Q: What is the target?

A: A putative pterin-4-alpha-carbinolamine dehydratase from Microlunatus, possibly just one domain of it. The binder is a nanobody.

Q: The target sequence is: MTRLTAAEIATGLEDLPNWTLSDDQTSISTSFELADFVAALDLVNQIGHEAEQRNHHPDIDIRWNTVTLVLSTHSAGGLTHKDLELARQINELMGLEEE

The starting nanobody, numbered sequentially, is: QVQLQESGGGLVQAGGSLRLSCATSTHISRLFLMAWFRQAPGKEREFVAVLRNSSGRTDYANSVKNRFTISRDNAKNTVYLQMNSLKPEDTAVYYCAAGNPLYGAREIEGYRNWGQGTQVTVSS

Here is the predicted structure of the unmutated complex.
């Protein structure tokens, strides 16, 4: 499990414009504002399914219709490809893929 | 990039039944919402039914409630619309759609993937 370099992070984030890198470059985060609370639960359940399949899980915060996700690889002390891959899959689920 | 393909439309007498199918190019488990919309001649496309994949909950337009049933078969990656007690007012092109939860489940704006439509004609 290999921690990404700053250059690798920058390259990996080129296709993830809705994800924000933390100041210390150890995590990435995004928020989605859904139509209502039921929709927020729909998102969380789908992300949960993806996370379980990958054995890699985000921090998930639900505030009414707003879901905030934080990805990091704690055992590596920062970001790994697992974080970028799950972020891309989440964007794909939401229909936010480029092109 | 979900591809959707409807089938099962046709001509039917009032009071009859039809079952529409919508095949999806991806596993249904990877989709949030599957819905049917319809468009009658000279009218705007309107919501008919929706299925929330994660919970299995369904919702229906008032005009079709208790007559239409949306369902799925995950093994076949297919969504169905069972239409019973059909009326001439149900005549329309029926579209299958896949959407996300950013909009309300009845709102057309949340549906980015659409089939080509299948014609249903109900004669009196």

Where is the site?

A: On the target's helical residues V38 to H49, with L93 and M94 and the strand and loop from F32 to D36. All structures and binding outcomes here are computed, not measured.

Q: Trial 1 mutates the binder with S29->L and R52->P. Is that worth synthesizing for tighter binding?

A: No, it is predicted to bind far worse, with no reliable pose. In the starting template, R52 in CDR2 rests on the target's V38 and forms a salt bridge with D42, while S29 in CDR1 makes a backbone hydrogen bond to Q46. Proline cannot supply that charge, a plausible cause, though the mutations are not separated.

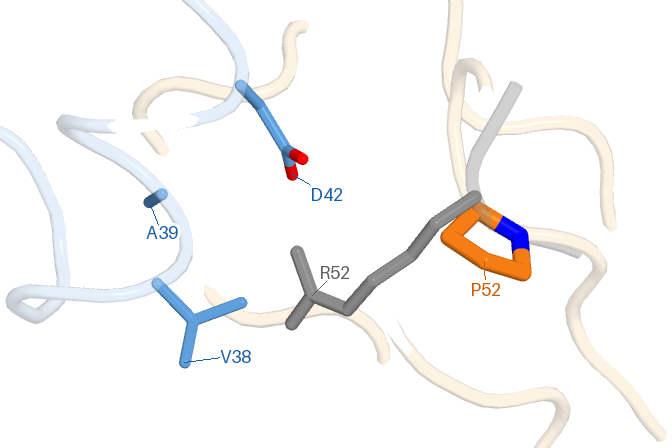
R52->P laid onto the earlier pose near V38, A39 and D42, with the old side chain gray, the new orange and the target's residues blue. Each close-up shows one of several predicted models, with close polar atoms joined by dashes; a bond that most other predictions lack is treated as absent in the text.

Q: Would trial 2, S29->A and R52->I, beat the template?

A: It is predicted to fall far short, without a dependable pose. Isoleucine could suit the target's V38 but cannot pair with D42, again suggesting that the salt bridge matters.

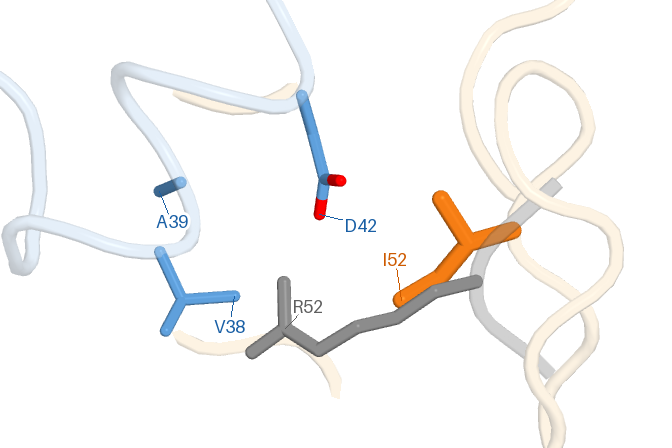
R52->I near the target's V38, A39 and D42.

Q: What would you expect from F32->L in trial 3?

A: Expect much weaker binding, and no convincing pose. The binder's F32 in CDR1 lies against the target's D42, L43, Q46, L93 and M94. Leucine is hydrophobic too, but probably cannot cover that surface as the broad ring does.

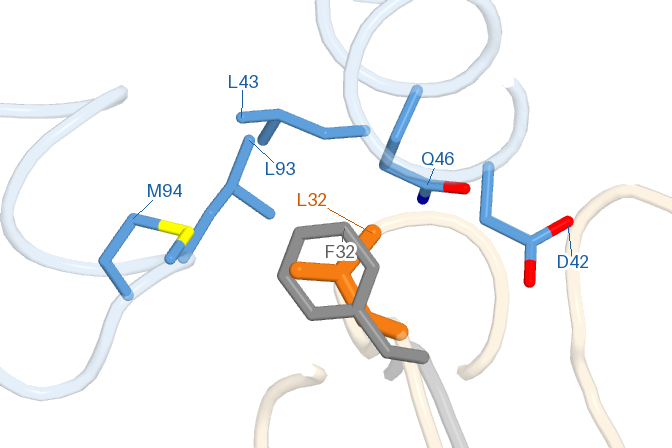
F32->L near the target's D42, L43, Q46, L93 and M94.

Q: Does trial 4, R57->L and P101->I, hold the target more firmly?

A: Yes, by prediction, and it becomes the template. In CDR3, I101 keeps proline's contacts with the target's L34 and A39 and its backbone hydrogen bond to A35, while trading M94 for D42 and L43. The binder's S54 now rests on D42 and hydrogen-bonds to N45 instead. Position 57 makes no lasting contact either way, so a better hydrophobic fit at 101 is the likelier explanation, though it is not isolated.

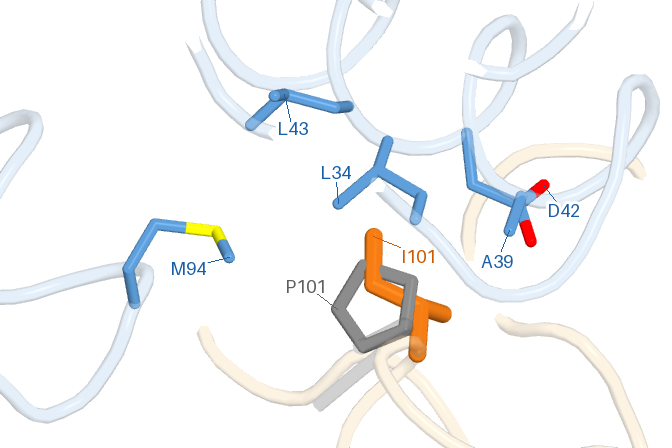
P101->I among the target's L34, A39, D42, L43 and M94.

Q: What affinity change is expected in trial 5, with S29->R, N53->T and R112->K?

A: A predicted increase, and all three carry forward. R29 keeps the backbone bond to the target's Q46, T53 newly grazes Q46, and position 112 has no steady contact before or after. These contacts do not explain the gain.

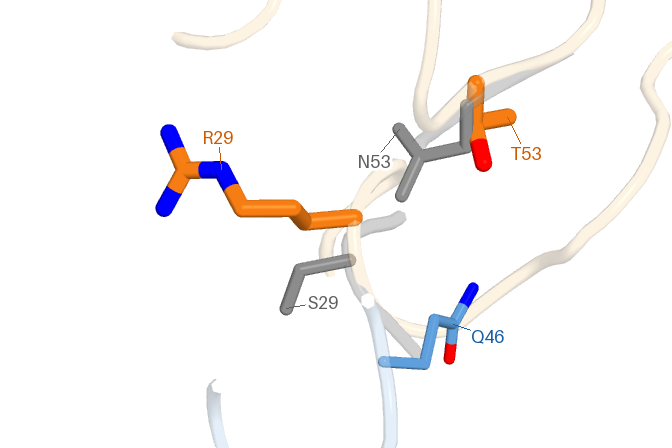
S29->R and N53->T near the target's Q46.

Q: Would trial 6, R30->N, L31->Q and F32->Y, bind less well than the template?

A: Yes, far less well in the prediction. Y32 keeps phenylalanine's contacts and position 30 still only brushes the target's Q46, but position 31 loses its backbone bond to Q46. That loss, or a hydroxyl in a largely nonpolar patch, could be responsible.

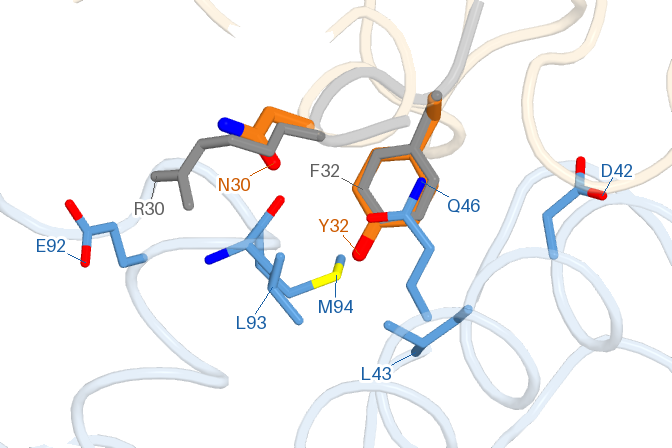
F32->Y and R30->N near the target's D42, L43, Q46 and M94.

Q: Is trial 7, R30->S and F32->Y, worth making?

A: No, predicted binding is much worse, and the pose is uncertain. The binder's R30 only skims the target's Q46 in the template, so suspicion falls on tyrosine at the closely packed position 32, although R30 changes in both trials.

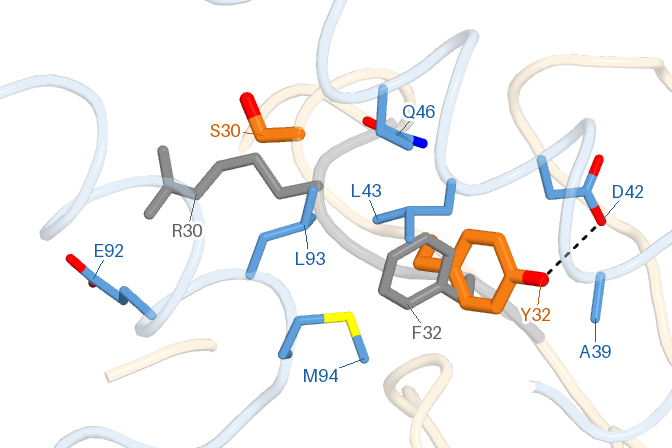
F32->Y and R30->S near the target's D42, L43, Q46 and M94.

Q: If trial 8, F32->Y and I101->K, were built, would it beat the template?

A: It would probably fall far short; no trustworthy pose emerges. Besides the extra hydroxyl at 32, lysine brings a charge where I101 meets the target's nonpolar L34, A39 and L43. Either could be costly.

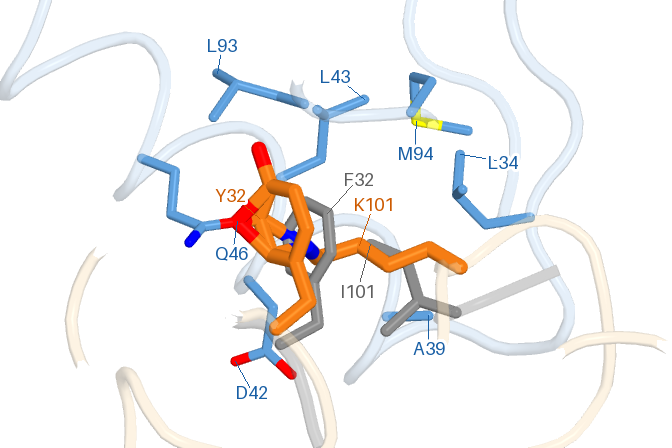
I101->K and F32->Y near the target's L34, A39, L43 and Q46.

Q: What should I expect from F32->V in trial 9?

A: Expect far weaker binding, with no settled pose. Valine is smaller still than leucine and presumably cannot span the target's L43, Q46 and M94. Hydrophobicity alone seems insufficient here.

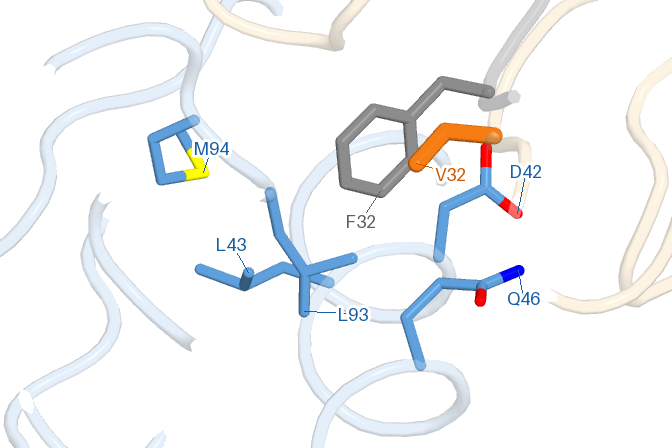
F32->V near the target's D42, L43, Q46, L93 and M94.

Q: Does G104->P in trial 10 leave the target more firmly bound?

A: No, about as firmly in the model, so glycine stays. Both residues just graze the target's A35, and this edge of CDR3 apparently tolerates a stiffer backbone.

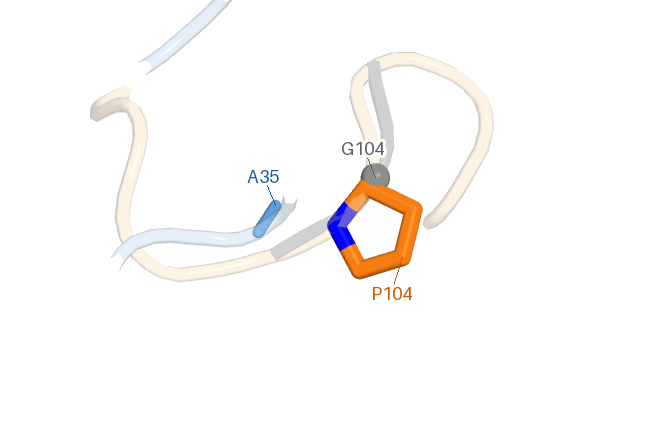
G104->P beside the target's A35.

Q: What is the expected affinity change for L102->F in trial 11?

A: A predicted increase, making this the template. Leucine in CDR3 reaches only the target's M94, whereas phenylalanine also reaches the target's F32 and L34. The larger ring probably buries more of this hydrophobic patch, and here a single mutation earns the credit.

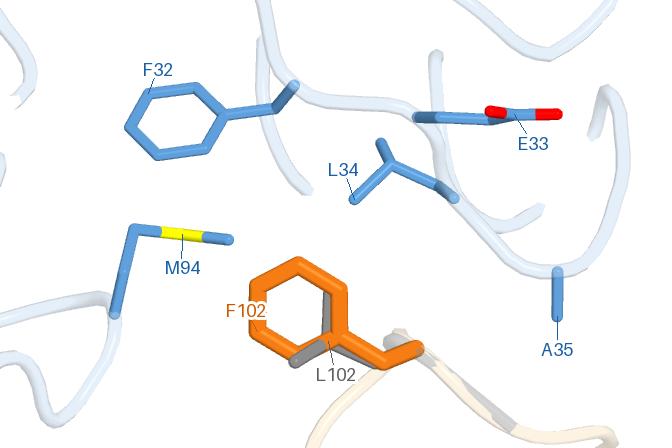
L102->F near the target's F32, L34 and M94.

Q: Would trial 12, R52->K, T53->V and S54->G, bind less well?

A: Yes, much less well by prediction, with no credible pose. Lysine keeps the charge but lacks arginine's flat, multi-donor head for the target's D42. Glycine removes the hydroxyl available to N45, and valine replaces a residue that only brushes Q46. Their separate costs are unknown.

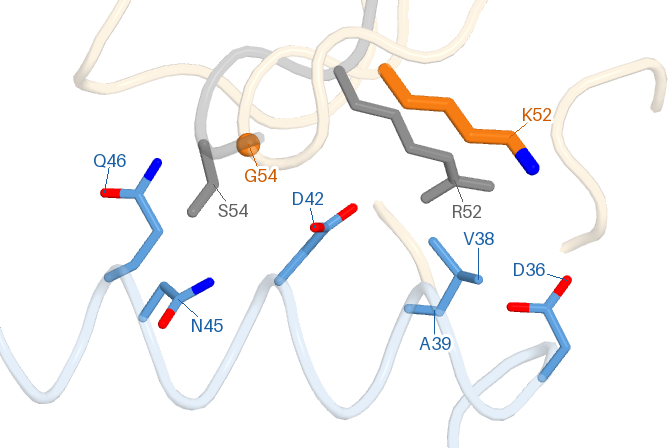
R52->K and S54->G near the target's V38, D42 and N45.

Q: Is trial 13, I101->P, F102->L and Y103->R, worth synthesizing?

A: No, it is predicted to bind far worse. P101 regains the target's M94 but gives up D42 and L43, and L102 loses the target's F32 and L34. Position 103 grazes A35 either way. Undoing the CDR3 packing is the likely cause, though arginine may contribute.

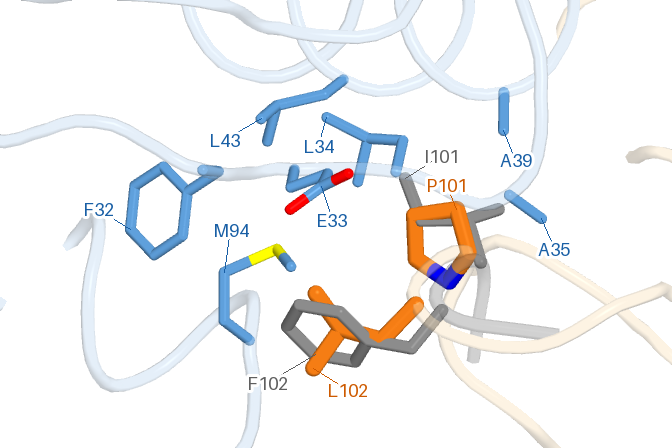
I101->P and F102->L near the target's F32, L34, L43 and M94.

Q: Would R29->G in trial 14 beat the template?

A: Probably not; they are predicted to be about even, so R29 stays. In this template it has a backbone bond to the target's Q46 and lies against H49, while glycine merely brushes Q46. Those contacts seem dispensable.

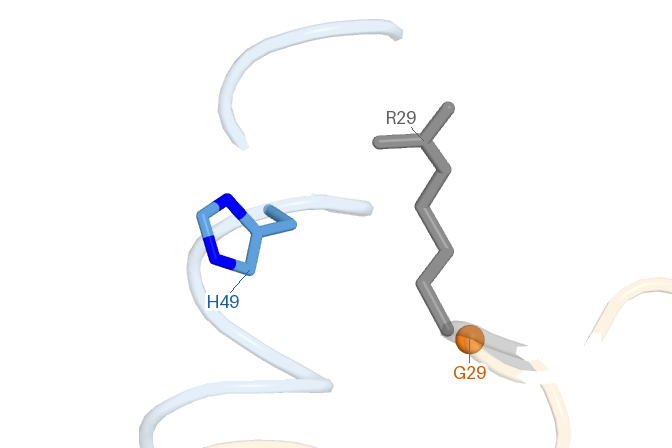
R29->G near the target's H49.

Q: What would you expect from trial 15, with L31->N, R52->K and F102->A?

A: Expect much weaker binding and an unresolved pose. Alanine removes the ring that covers the target's F32, L34 and M94, lysine alters the partner of D42, and asparagine might disturb the backbone bond to Q46. Any could contribute.

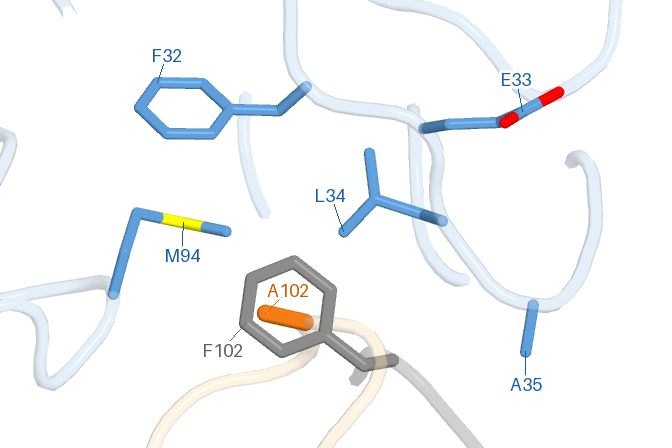
F102->A near the target's F32, L34 and M94.

Q: Does Y103->F in trial 16 give a firmer hold?

A: No, the predicted hold is about the same, and tyrosine stays. Either ring makes only glancing contact with the target's A35, so the hydroxyl appears unimportant.

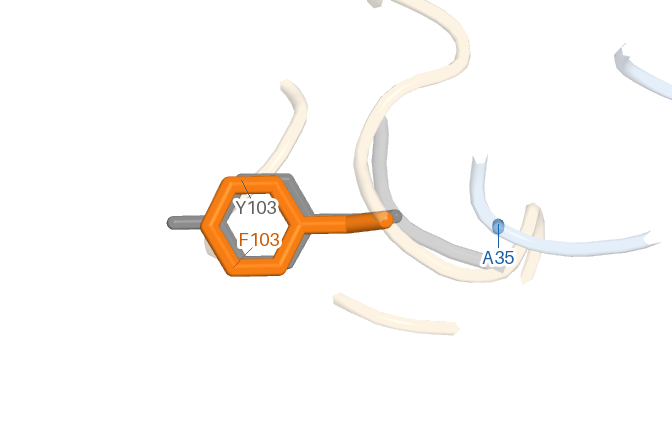
Y103->F beside the target's A35.

Q: What affinity change is expected in trial 17, with F32->L, S54->Y and G104->F?

A: A large predicted decrease, in a different pose. The binder's L32 touches only the target's L34, abandoning D42, L43, Q46 and M94. Y54 leaves N45 for the target's F32, M94 and the E33 backbone, and F104 loses touch with A35. The new contacts apparently do not compensate, and F32->L is damaging even alone.

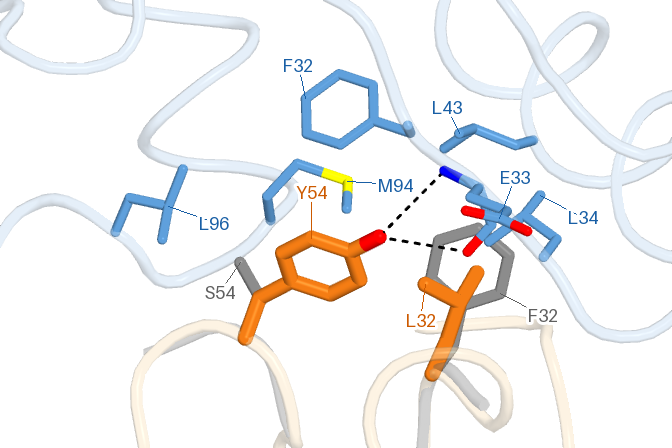
F32->L and S54->Y near the target's F32, E33, L34 and M94, with the old binder laid onto the new pose.

Q: Which design is best overall?

A: The trial 11 template, carrying S29->R, N53->T, R57->L, P101->I, L102->F and R112->K. It is predicted to bind far better than the start, with a confidently modelled interface.

Its sequence is: QVQLQESGGGLVQAGGSLRLSCATSTHIRRLFLMAWFRQAPGKEREFVAVLRTSSGLTDYANSVKNRFTISRDNAKNTVYLQMNSLKPEDTAVYYCAAGNIFYGAREIEGYKNWGQGTQVTVSS

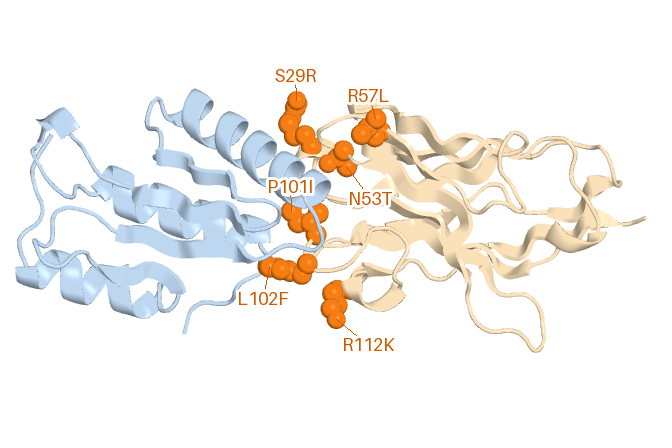
The final complex, with the target pale blue, the binder pale orange and side chains that differ from the start as orange spheres.

Q: What does this target want from a binder?

A: The predictions favor three hydrophobic anchors: phenylalanine at binder position 32 against the target's L43, Q46 and M94; isoleucine at 101 against L34, A39 and L43; and phenylalanine at 102 against the target's F32, L34 and M94. Around them, they favor R52 paired with D42, S54 bonding to N45, and backbone bonds from 31 to Q46 and from 101 to A35. Positions 29, 103 and 104 tolerate some change.

They disfavor smaller side chains at 32 and 102. Tyrosine at 32, lysine at 101 and any replacement tried for R52 also look best avoided, though these appear only alongside other mutations.